Engineer: The site on this target, an NmrA family transcriptional regulator from Pseudomonadota, poses a mixed problem. A strand offers its backbone for pairing, a neighbouring helix shows small and greasy side chains, and charged residues sit at the rim. A binder has to satisfy all three. The sequence may be only one domain of the protein.

Target: MLEAMGFGATILRPTYFIDNEAMVKDVVLEHGVYPMPIGSKGVAMVSTRDIAEVAAIQLIRRDTAPTKLPIETINVIGPDTLTGDSAAAIWADVLDRPVVYGGGDPAGFEQNMATFLPRWTAYEMRLMAERYVSDGMIPETGDIERLTAMLGRPLHSYREFVAELVSN

Starting binder, an 80-residue minibinder: DDLLDRLREMRDRDDYVLVRFDDFPVVFYDDDDGSWIEFRLPDKNAVLLFQFPLGVAFDSESLVKLLDDVDYFYDKLKES

Here is the predicted structure of the unmutated complex.
């Protein structure tokens, strides 16, 4: 549709926000379990600060371009392709105590989250989890390099987030 | 501020609203396929579009913070 109308566009496709992982802190600390049912295929979780900075760069690029730019799609992903097991391992390492992946299923996750969150939020989290278990969200070749070149710095990592979260 | 309050209201109603970001009109809309944020550049006949999968942005506060951070970085980059 955008091409047919002659519009220029930059389409940013972020993945799961690292920042959402703040909600699992209490479960990890109290039970030693990483409860997010993200499966084993991998999810390149991304910091919202990286998403925001990429968006700002692209706004300026299009606002200042001397000629119309083509439609572009940018996957805005993070540097770590995390499984339930590898996420649990990062928590365990940062906390210096055992943390295991809870496994679970997306429907069970929804049920548990609905005790703490609005039911519509828990439902959306279930749908997100189903897609990550079935398909993962893995970087395409060149995604990380494009983002780090654009930003002029490394992407924010999951470990950095977890370390900051637990020290507060 | 006014932008944060408008986005919070729009998300809660499962609707969309045109708001003015400092330099660009911004449209948020939410549908069966996910959440969408569109920054319009009318002078360039162009848009910047976030395409979020379902569940990625749990609440209006997360989306509001993201847009606030876009505004912050845009201003910083424009000044340099």
């Amino acid at each position: 549709m955008l091409e047919a109308m002659g519009f220029g566009a930059t389409i940013l496709r972020p993945t799961y926000f690292i920042d959402n992982e703040a909600m699992v802190k209490d479960v990890v600390l109290e039970h030693g379990v990483y409860p997010m049912p993200i499966g084993s295929k991998g999810v390149a979780m991304v910091s919202t600060r990286d998403i925001a900075e990429v968006a700002a760069i692209q706004l300026i690029r299009r606002d200042t371009a001397p000629t119309k730019l083509p439609i572009e799609t940018i996957n805005v992903i993070g540097p770590d392709t995390l499984t339930g097991d590898s996420a649990a391992a990062i928590w365990a390492d940062v906390l210096d105590r055992p943390v295991v992946y809870g496994g679970g299923d997306p429907a069970g996750f929804e049920q548990n989250m609905a005790t703490f969150l609005p039911r519509w939020t828990a439902y959306e989290m279930r749908l997100m989890a189903e897609r990550y278990v079935s398909d993962g969200m893995i970087p395409e070749t060149g995604d990380i390099e494009r983002l780090t070149a654009m930003l002029g710095r490394p992407l924010h990592s999951y470990r950095e987030f977890v370390a900051e979260l637990v020290s507060n | 501020d006014d932008l944060l309050d408008r986005l919070r209201e729009m998300r809660d109603r499962d609707d969309y609203v045109l708001v003015r970001f400092d330099d660009f009109p911004v449209v948020f809309y939410d549908d069966d396929d996910g959440s969408w944020i569109e920054f319009r550049l009318p002078d360039k006949n162009a848009v910047l579009l976030f395409q979020f999968p379902l569940g990625v942005a749990f609440d209006s506060e997360s989306l509001v913070k993201l847009l606030d951070d876009v505004d912050y970085f845009y201003d910083k980059l424009k000044e340099s």

Analyst: The poses are computed, and every effect we discuss comes from a structure prediction model's interface score; nothing here is measured. In the starting pose, binder strand 4 pairs with the target's strand from Gly8 to Leu12, while binder helix 2 lies against the target helix that carries Ala52, Ala55 and Leu59.

Engineer: The first mutant is p.Phe52Trp/p.Phe58Asp/p.Tyr74Trp. In strand 4, Phe52 packs against the target's Pro14 and Phe17. Phe58, in a loop, touches Asn20, Met23, Met125 and Met128. Tyr74, in helix 2, covers Leu59 and Ile60 and hydrogen-bonds to Asp63. What happens?

Analyst: The mutant ranks lower, so the start remains the running best. Trp52 keeps Pro14 but loses Phe17, Asp58 has no steady target contact, and Trp74 packs on Leu59, Ile60 and Asp63 without the hydrogen bond. A charged Asp probably suits a greasy patch poorly, but the three effects can't be separated.

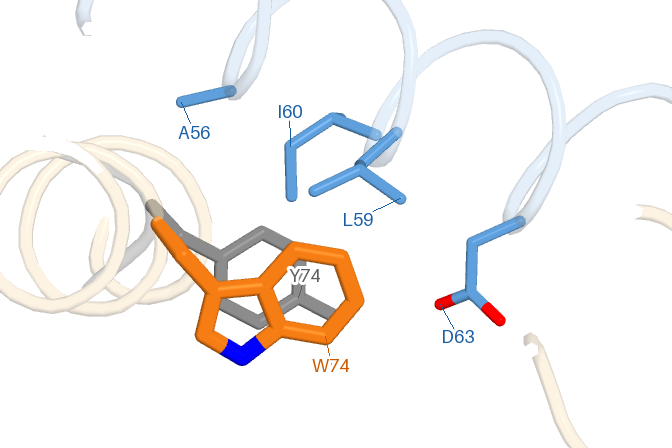
Close-up of p.Tyr74Trp, with the old side chain in gray, the new one in orange and the target's Ala56, Leu59, Ile60 and Asp63 in blue. The close-ups each come from a single predicted structure, whose polar contacts are dashed; the discussion ignores those that don't recur across predictions.

Engineer: Next is p.Val47Leu, in the middle of strand 4. Val47 pairs through its backbone with the target's Gly8 and Thr10, and its side chain rests on Ala9.

Analyst: Predicted binding is about the same, and the substitution is not carried forward. Leu47 keeps both backbone partners but loses the Ala9 contact. The preserved pairing may be why so little changes.

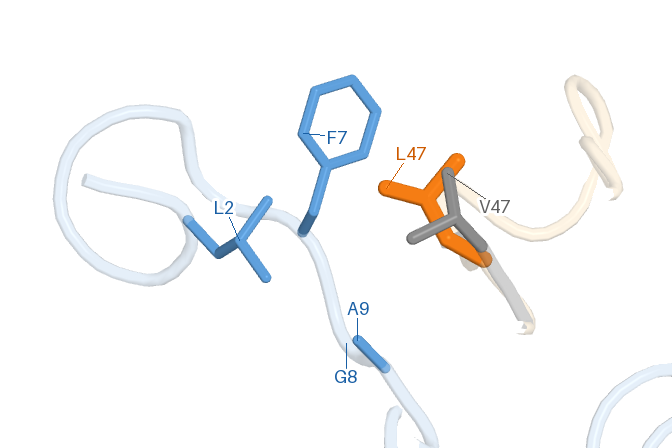
Close-up of p.Val47Leu, with the target's Leu2, Phe7, Gly8 and Ala9 drawn.

Engineer: And p.Gln51Ile, further along the same strand? Gln51 pairs with the backbone of the target's Leu12 and lies against Arg13.

Analyst: It ranks level with the running best, which stays as it is. Ile51 still pairs with Leu12, but its side chain now packs on Ile11 instead of Arg13. One contact seems to stand in for the other.

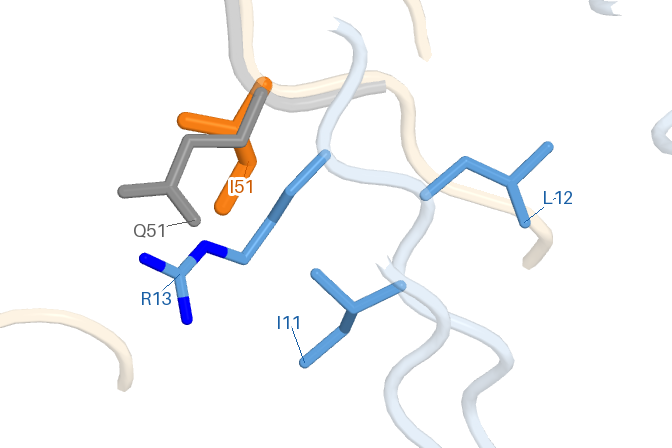
Close-up of p.Gln51Ile, with the target's Ile11, Leu12 and Arg13 drawn.

Engineer: Now p.Phe58His alone. In the running best, Phe58 still has its loop contacts with Asn20, Met23, Met125 and Met128.

Analyst: No real change is predicted, and Phe58 stays. His58 makes no steady contact with the target, although the binder's Ser62 now reaches Phe17. The original contacts apparently add little to the prediction.

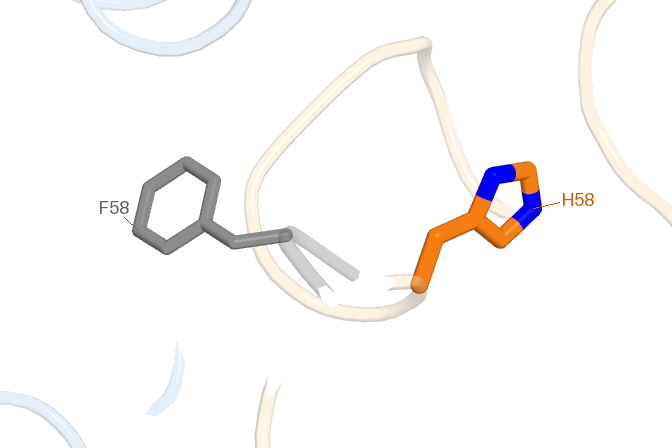
Close-up of p.Phe58His, with the old binder laid onto the new pose and no target residue close enough to be drawn.

Engineer: The next mutant is p.Gln51Phe/p.Leu54Trp/p.Phe73Val. Gln51 has the Leu12 pairing and the Arg13 contact, Leu54 in its loop only grazes Met128 and Arg131, and Phe73 in helix 2 packs on the target's Ala52 and Glu53.

Analyst: Predicted binding neither gains nor loses noticeably, so none of the three is kept. The whole pose shifts. Phe51 has no steady contact, Trp54 packs on Arg13, and Val73 touches Glu53 and Ala56. With the binder moved, the contacts don't show which changes offset which.

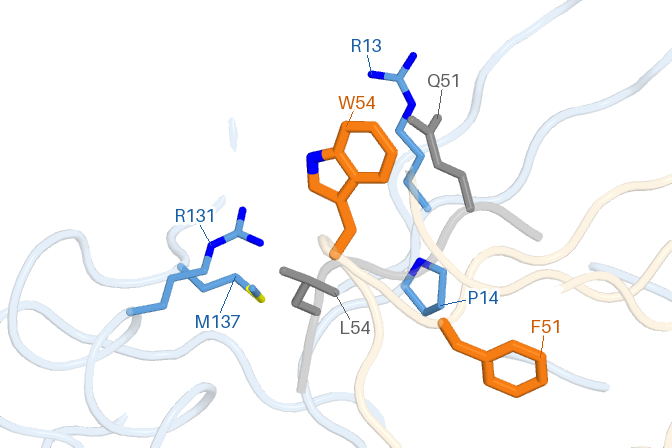
Close-up of p.Leu54Trp and p.Gln51Phe, with the old binder laid onto the new pose and the target's Arg13, Pro14, Arg131 and Met137 drawn.

Engineer: Then p.Leu41Ile/p.Gln51His/p.Val56Ile. Leu41, in strand 3, packs on the target's Leu59, Arg62 and Asp63. Gln51 is as before, and Val56, in a loop, has only a faint contact with Met128.

Analyst: This mutant ranks higher, and all three substitutions enter the running best. Ile41 keeps Leu59 and Asp63, His51 keeps both the Leu12 pairing and the Arg13 contact, and Ile56 lies loosely near Glu124. These contacts don't explain the gain, and no single substitution can claim it.

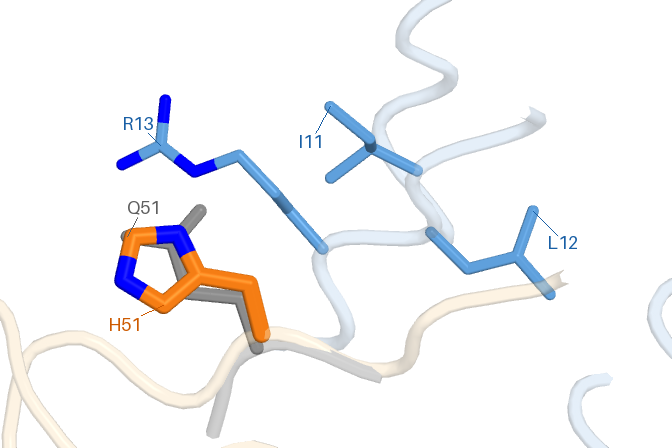
Close-up of p.Gln51His, with the target's Ile11, Leu12 and Arg13 drawn.

Engineer: At the rim, p.Lys44Ile. Lys44 sits in a loop, packs on the target's Asp63 and hydrogen-bonds through its side chain to the backbone of Ala65.

Analyst: The substitution is predicted to impair binding, so Lys44 stays. Ile44 still packs on Asp63, but the hydrogen bond is gone, and binder Phe39 loses Leu59. An uncharged side chain is probably a poor partner for an acidic residue.

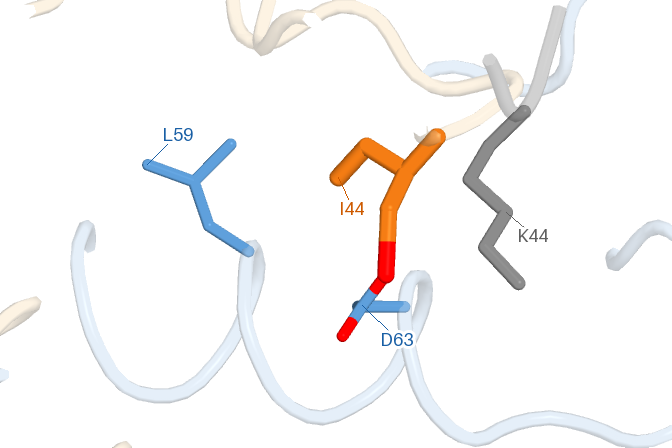
Close-up of p.Lys44Ile, with the old binder laid onto the new pose and the target's Leu59 and Asp63 drawn.

Engineer: Back in strand 4, p.Phe50Trp. Phe50 packs on the target's Leu12, Pro14, Ile51 and Ala55.

Analyst: Predicted binding is weaker, and Phe50 remains. Trp50 holds on to Ile51 and Ala55 but loses Leu12 and Pro14. The larger ring system may simply be too big for this spot.

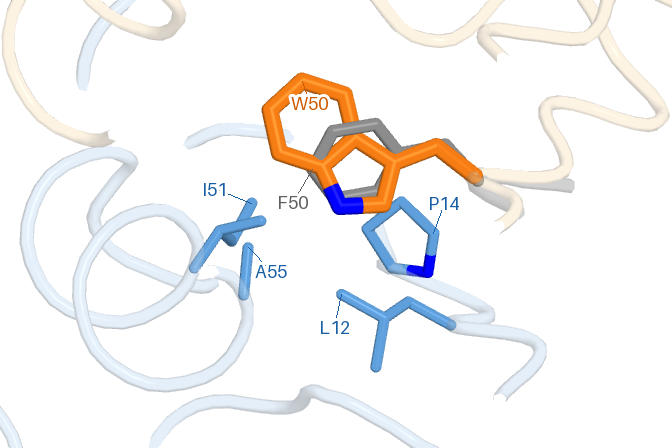
Close-up of p.Phe50Trp, with the target's Leu12, Pro14, Ile51 and Ala55 drawn.

Engineer: What about p.Leu48Val/p.Phe52Tyr/p.Leu54Ile? Leu48, in strand 4, packs on the target's Thr10, Leu12, Ala55, Gln58 and Leu59. Phe52 packs on Pro14 and Phe17, and Leu54 on Met128 and Arg131.

Analyst: Together they are expected to hurt, and none is adopted. Val48 has only light contact with Thr10 and Leu12, Tyr52 has no steady contact, and Ile54 merely brushes its old partners. The shorter Val probably reaches less of the target, though its share of the loss is unknown.

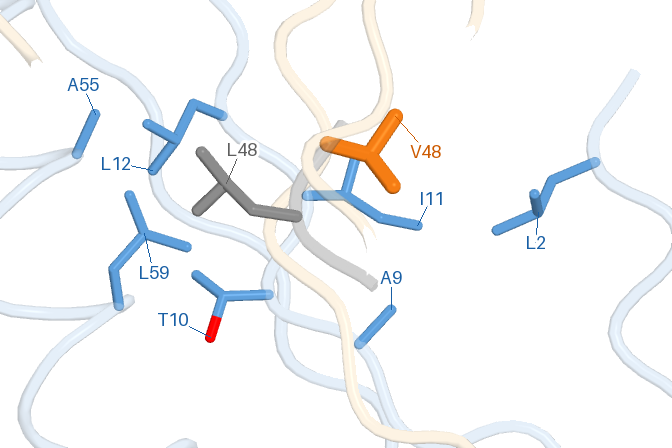
Close-up of p.Leu48Val, with the target's Leu2, Ala9, Thr10, Ile11, Leu12, Ala55 and Leu59 drawn.

Engineer: In helix 2, p.Val70Ile. Val70 packs on the target's Ala52 and Ala55.

Analyst: It ranks about equal, and Val70 stays. Ile70 touches the same two alanines, so the extra carbon seems to bring nothing new.

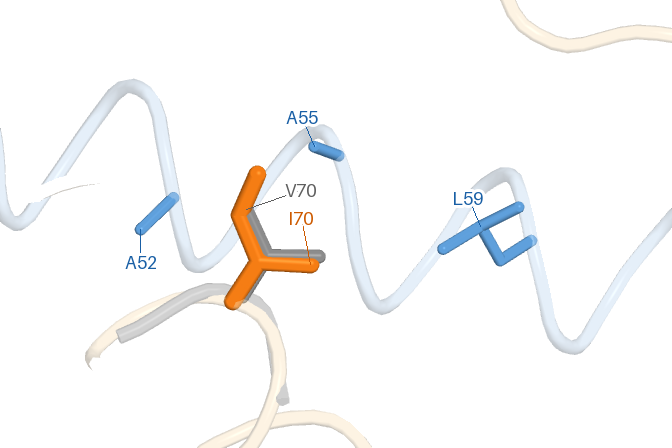
Close-up of p.Val70Ile, with the target's Ala52, Ala55 and Leu59 drawn.

Engineer: Another triple: p.Val47Leu/p.Phe50Ile/p.Tyr74Leu. Val47 pairs with Gly8 and Thr10 and packs on Phe7 and Ala9. Phe50 has its four contacts, Leu12, Pro14, Ile51 and Ala55. Tyr74 packs on Leu59 and Ile60 and hydrogen-bonds to Asp63.

Analyst: The mutant is predicted to improve binding, and all three become part of the running best. Leu47 keeps the backbone pairing, Ile50 keeps Leu12 and Pro14, and Leu74 gives up the hydrogen bond but packs on Ala56, Leu59 and Ile60. A fully nonpolar side chain plausibly suits that last surface, but the gain belongs to the group.

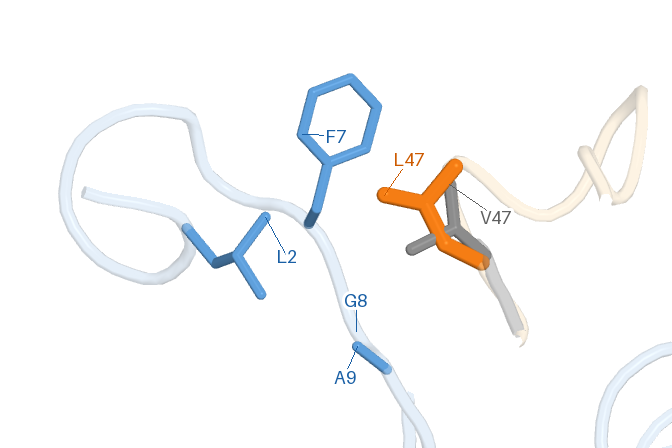
Close-up of p.Val47Leu in the triple mutant, with the target's Leu2, Phe7, Gly8 and Ala9 drawn.

Engineer: Next, p.Phe24Leu/p.Ile50Met/p.Phe73Ile. Phe24, in strand 2, packs on the target's Leu59 and Asp63, Ile50 on Leu12 and Pro14, and Phe73 on Arg49, Ala52 and Glu53.

Analyst: It ranks lower, and the running best is unchanged. Leu24 has only a light touch on Leu59. Met50 trades Pro14 for Ile51, and Ile73 trades Arg49 for Ala56. Leu24, smaller than Phe, probably covers less surface, but the loss can't be divided among the three.

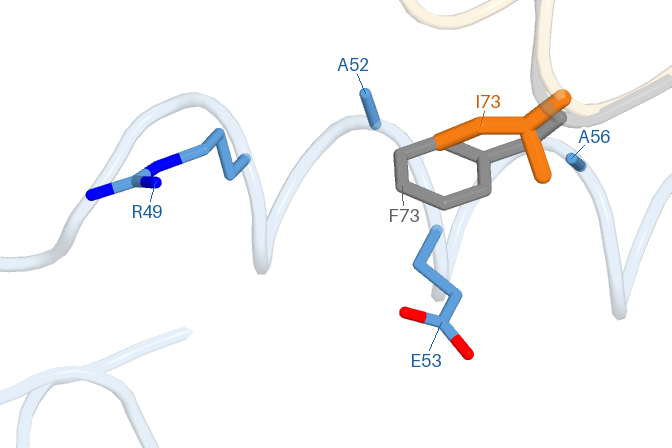
Close-up of p.Phe73Ile, with the target's Arg49, Ala52, Glu53 and Ala56 drawn.

Engineer: And p.Leu47Ile/p.Leu66Tyr/p.Phe73Gln? Leu47 contributes backbone pairing with Gly8 and Thr10. Leu66, in helix 2, packs on the target's Thr48, Ile51 and Ala52, and Phe73 on Arg49, Ala52 and Glu53.

Analyst: Predicted binding is far weaker, and all three are dropped. Ile47 keeps its pairing and even packs on Leu2 and Ala9. Tyr66, however, has only faint contact with Thr48 and Ala52, and Gln73 retains Glu53 alone. The likelier trouble is in helix 2, where two polar groups replace greasy ones, but no variant isolates it.

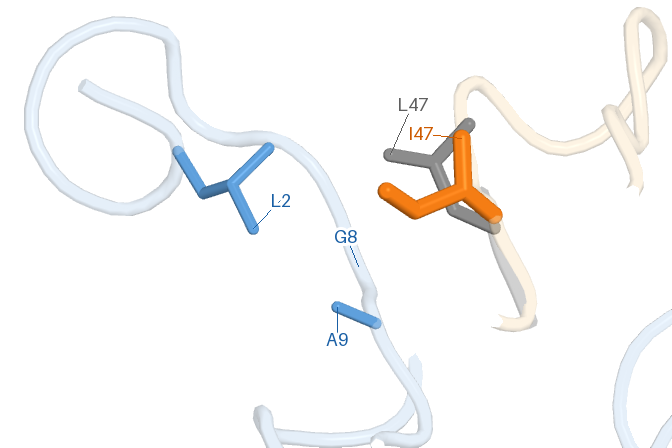
Close-up of p.Leu47Ile, with the target's Leu2, Gly8 and Ala9 drawn.

Engineer: A single substitution now, p.Ile50His. Ile50 packs on the target's Leu12 and Pro14.

Analyst: It is expected to hurt, so Ile50 stays. His50 pairs with Leu12 through its backbone, but the pose shifts and Lys44 loses both Asp63 and Ala65. A polar ring is probably unwelcome in this nonpolar spot.

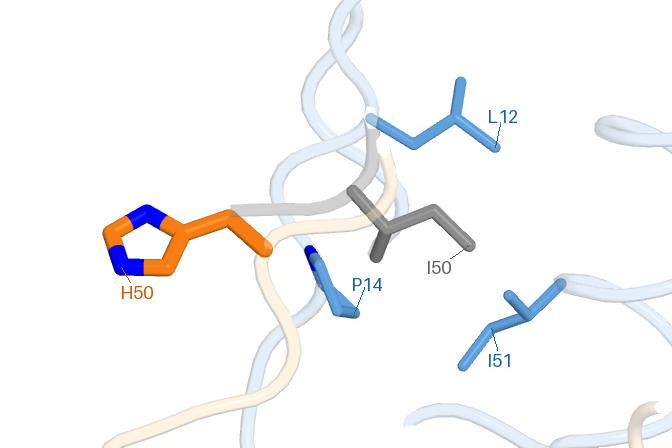
Close-up of p.Ile50His, with the target's Leu12, Pro14 and Ile51 drawn.

Engineer: Then p.Phe52Ile, also alone. Phe52 packs on the target's Pro14 and Phe17.

Analyst: The mutant ranks higher, and Ile52 joins the running best. It keeps Phe17 and lets Pro14 go, while binder Ile56 now packs on Phe17 and Ile50 on Ile51. A smaller side chain may leave its neighbours more room.

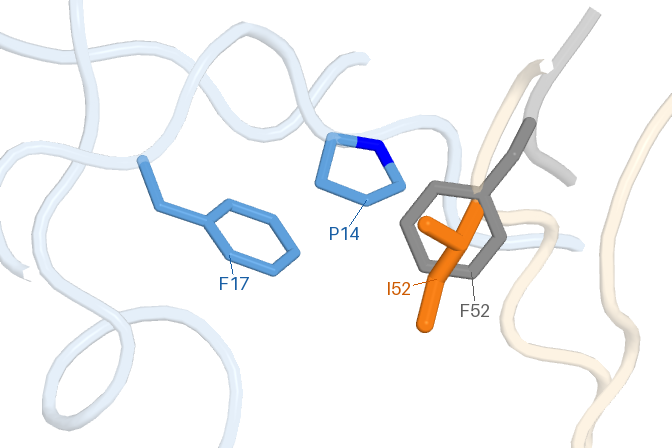
Close-up of p.Phe52Ile, with the target's Pro14 and Phe17 drawn.

Engineer: Now p.Ala46Ile/p.Pro53Glu/p.Leu54Gln. Ala46, in strand 4, packs on the target's Gly8. Pro53, at the end of that strand, grazes Pro14, and Leu54 grazes Met128.

Analyst: Predicted binding is weaker, and none is kept. Ile46 leaves Gly8 for Arg62, Glu53 forms salt bridges with Arg13 and Arg131, and Gln54 lies lightly on Arg131. Binder Ile56 also swaps Phe17 for Met137. The new salt bridges evidently don't make up for whatever the trio costs.

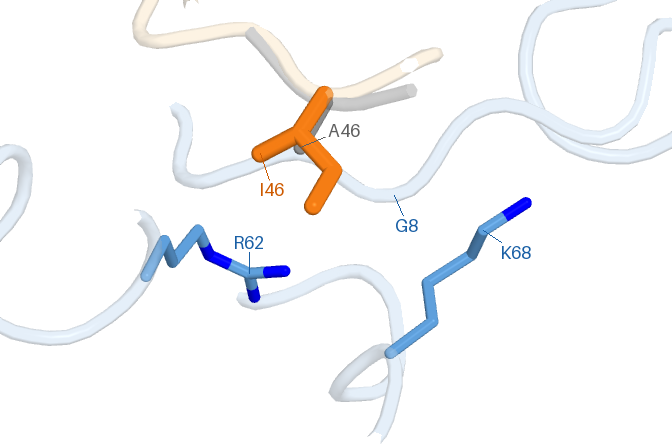
Close-up of p.Ala46Ile, with the target's Gly8, Arg62 and Lys68 drawn.

Engineer: So which design ends up best?

Analyst: The one that gained p.Phe52Ile. It also carries Ile41, Leu47, Ile50, His51, Ile56 and Leu74, and it ranks far above the start.

Final binder: DDLLDRLREMRDRDDYVLVRFDDFPVVFYDDDDGSWIEFRIPDKNALLLIHIPLGIAFDSESLVKLLDDVDYFLDKLKES

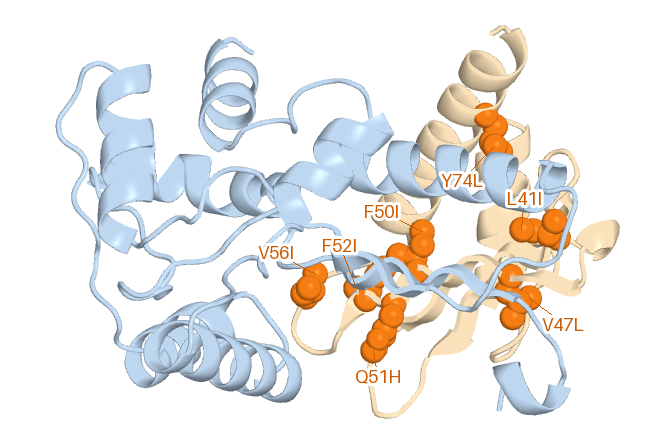
The whole final complex, with the target in pale blue, the binder in pale orange and the side chains that differ from the start as orange spheres.

Engineer: What does this target want from a binder, then?

Analyst: The predictions favor a strand 4 that pairs with the target's backbone from Gly8 to Leu12 and carries mid-sized greasy side chains. At position 50, Ile serves well, while Trp and His each rank lower alone. At 52, Ile beats Phe in a direct comparison, and Trp and Tyr appear only in losing groups. Leu48 looks worth keeping, though Val was tried only in company.

Helix 2 needs a nonpolar face against Ala52, Ala56, Leu59 and Ile60: Leu66, Val or Ile at 70, Phe73 and Leu74. The evidence at 66, 73 and 74 comes from grouped substitutions, so it is suggestive only. At the rim, Lys44 beside Asp63 is worth keeping, as its replacement by Ile hurts on its own.

Positions 51 and 58 are more forgiving: Ile51 and His58 each rank level alone. What to avoid is oversized or polar side chains at 50, and probably polar ones along the greasy face of helix 2. New salt bridges are no sure gain either, since the group that added them at position 53 ranks lower.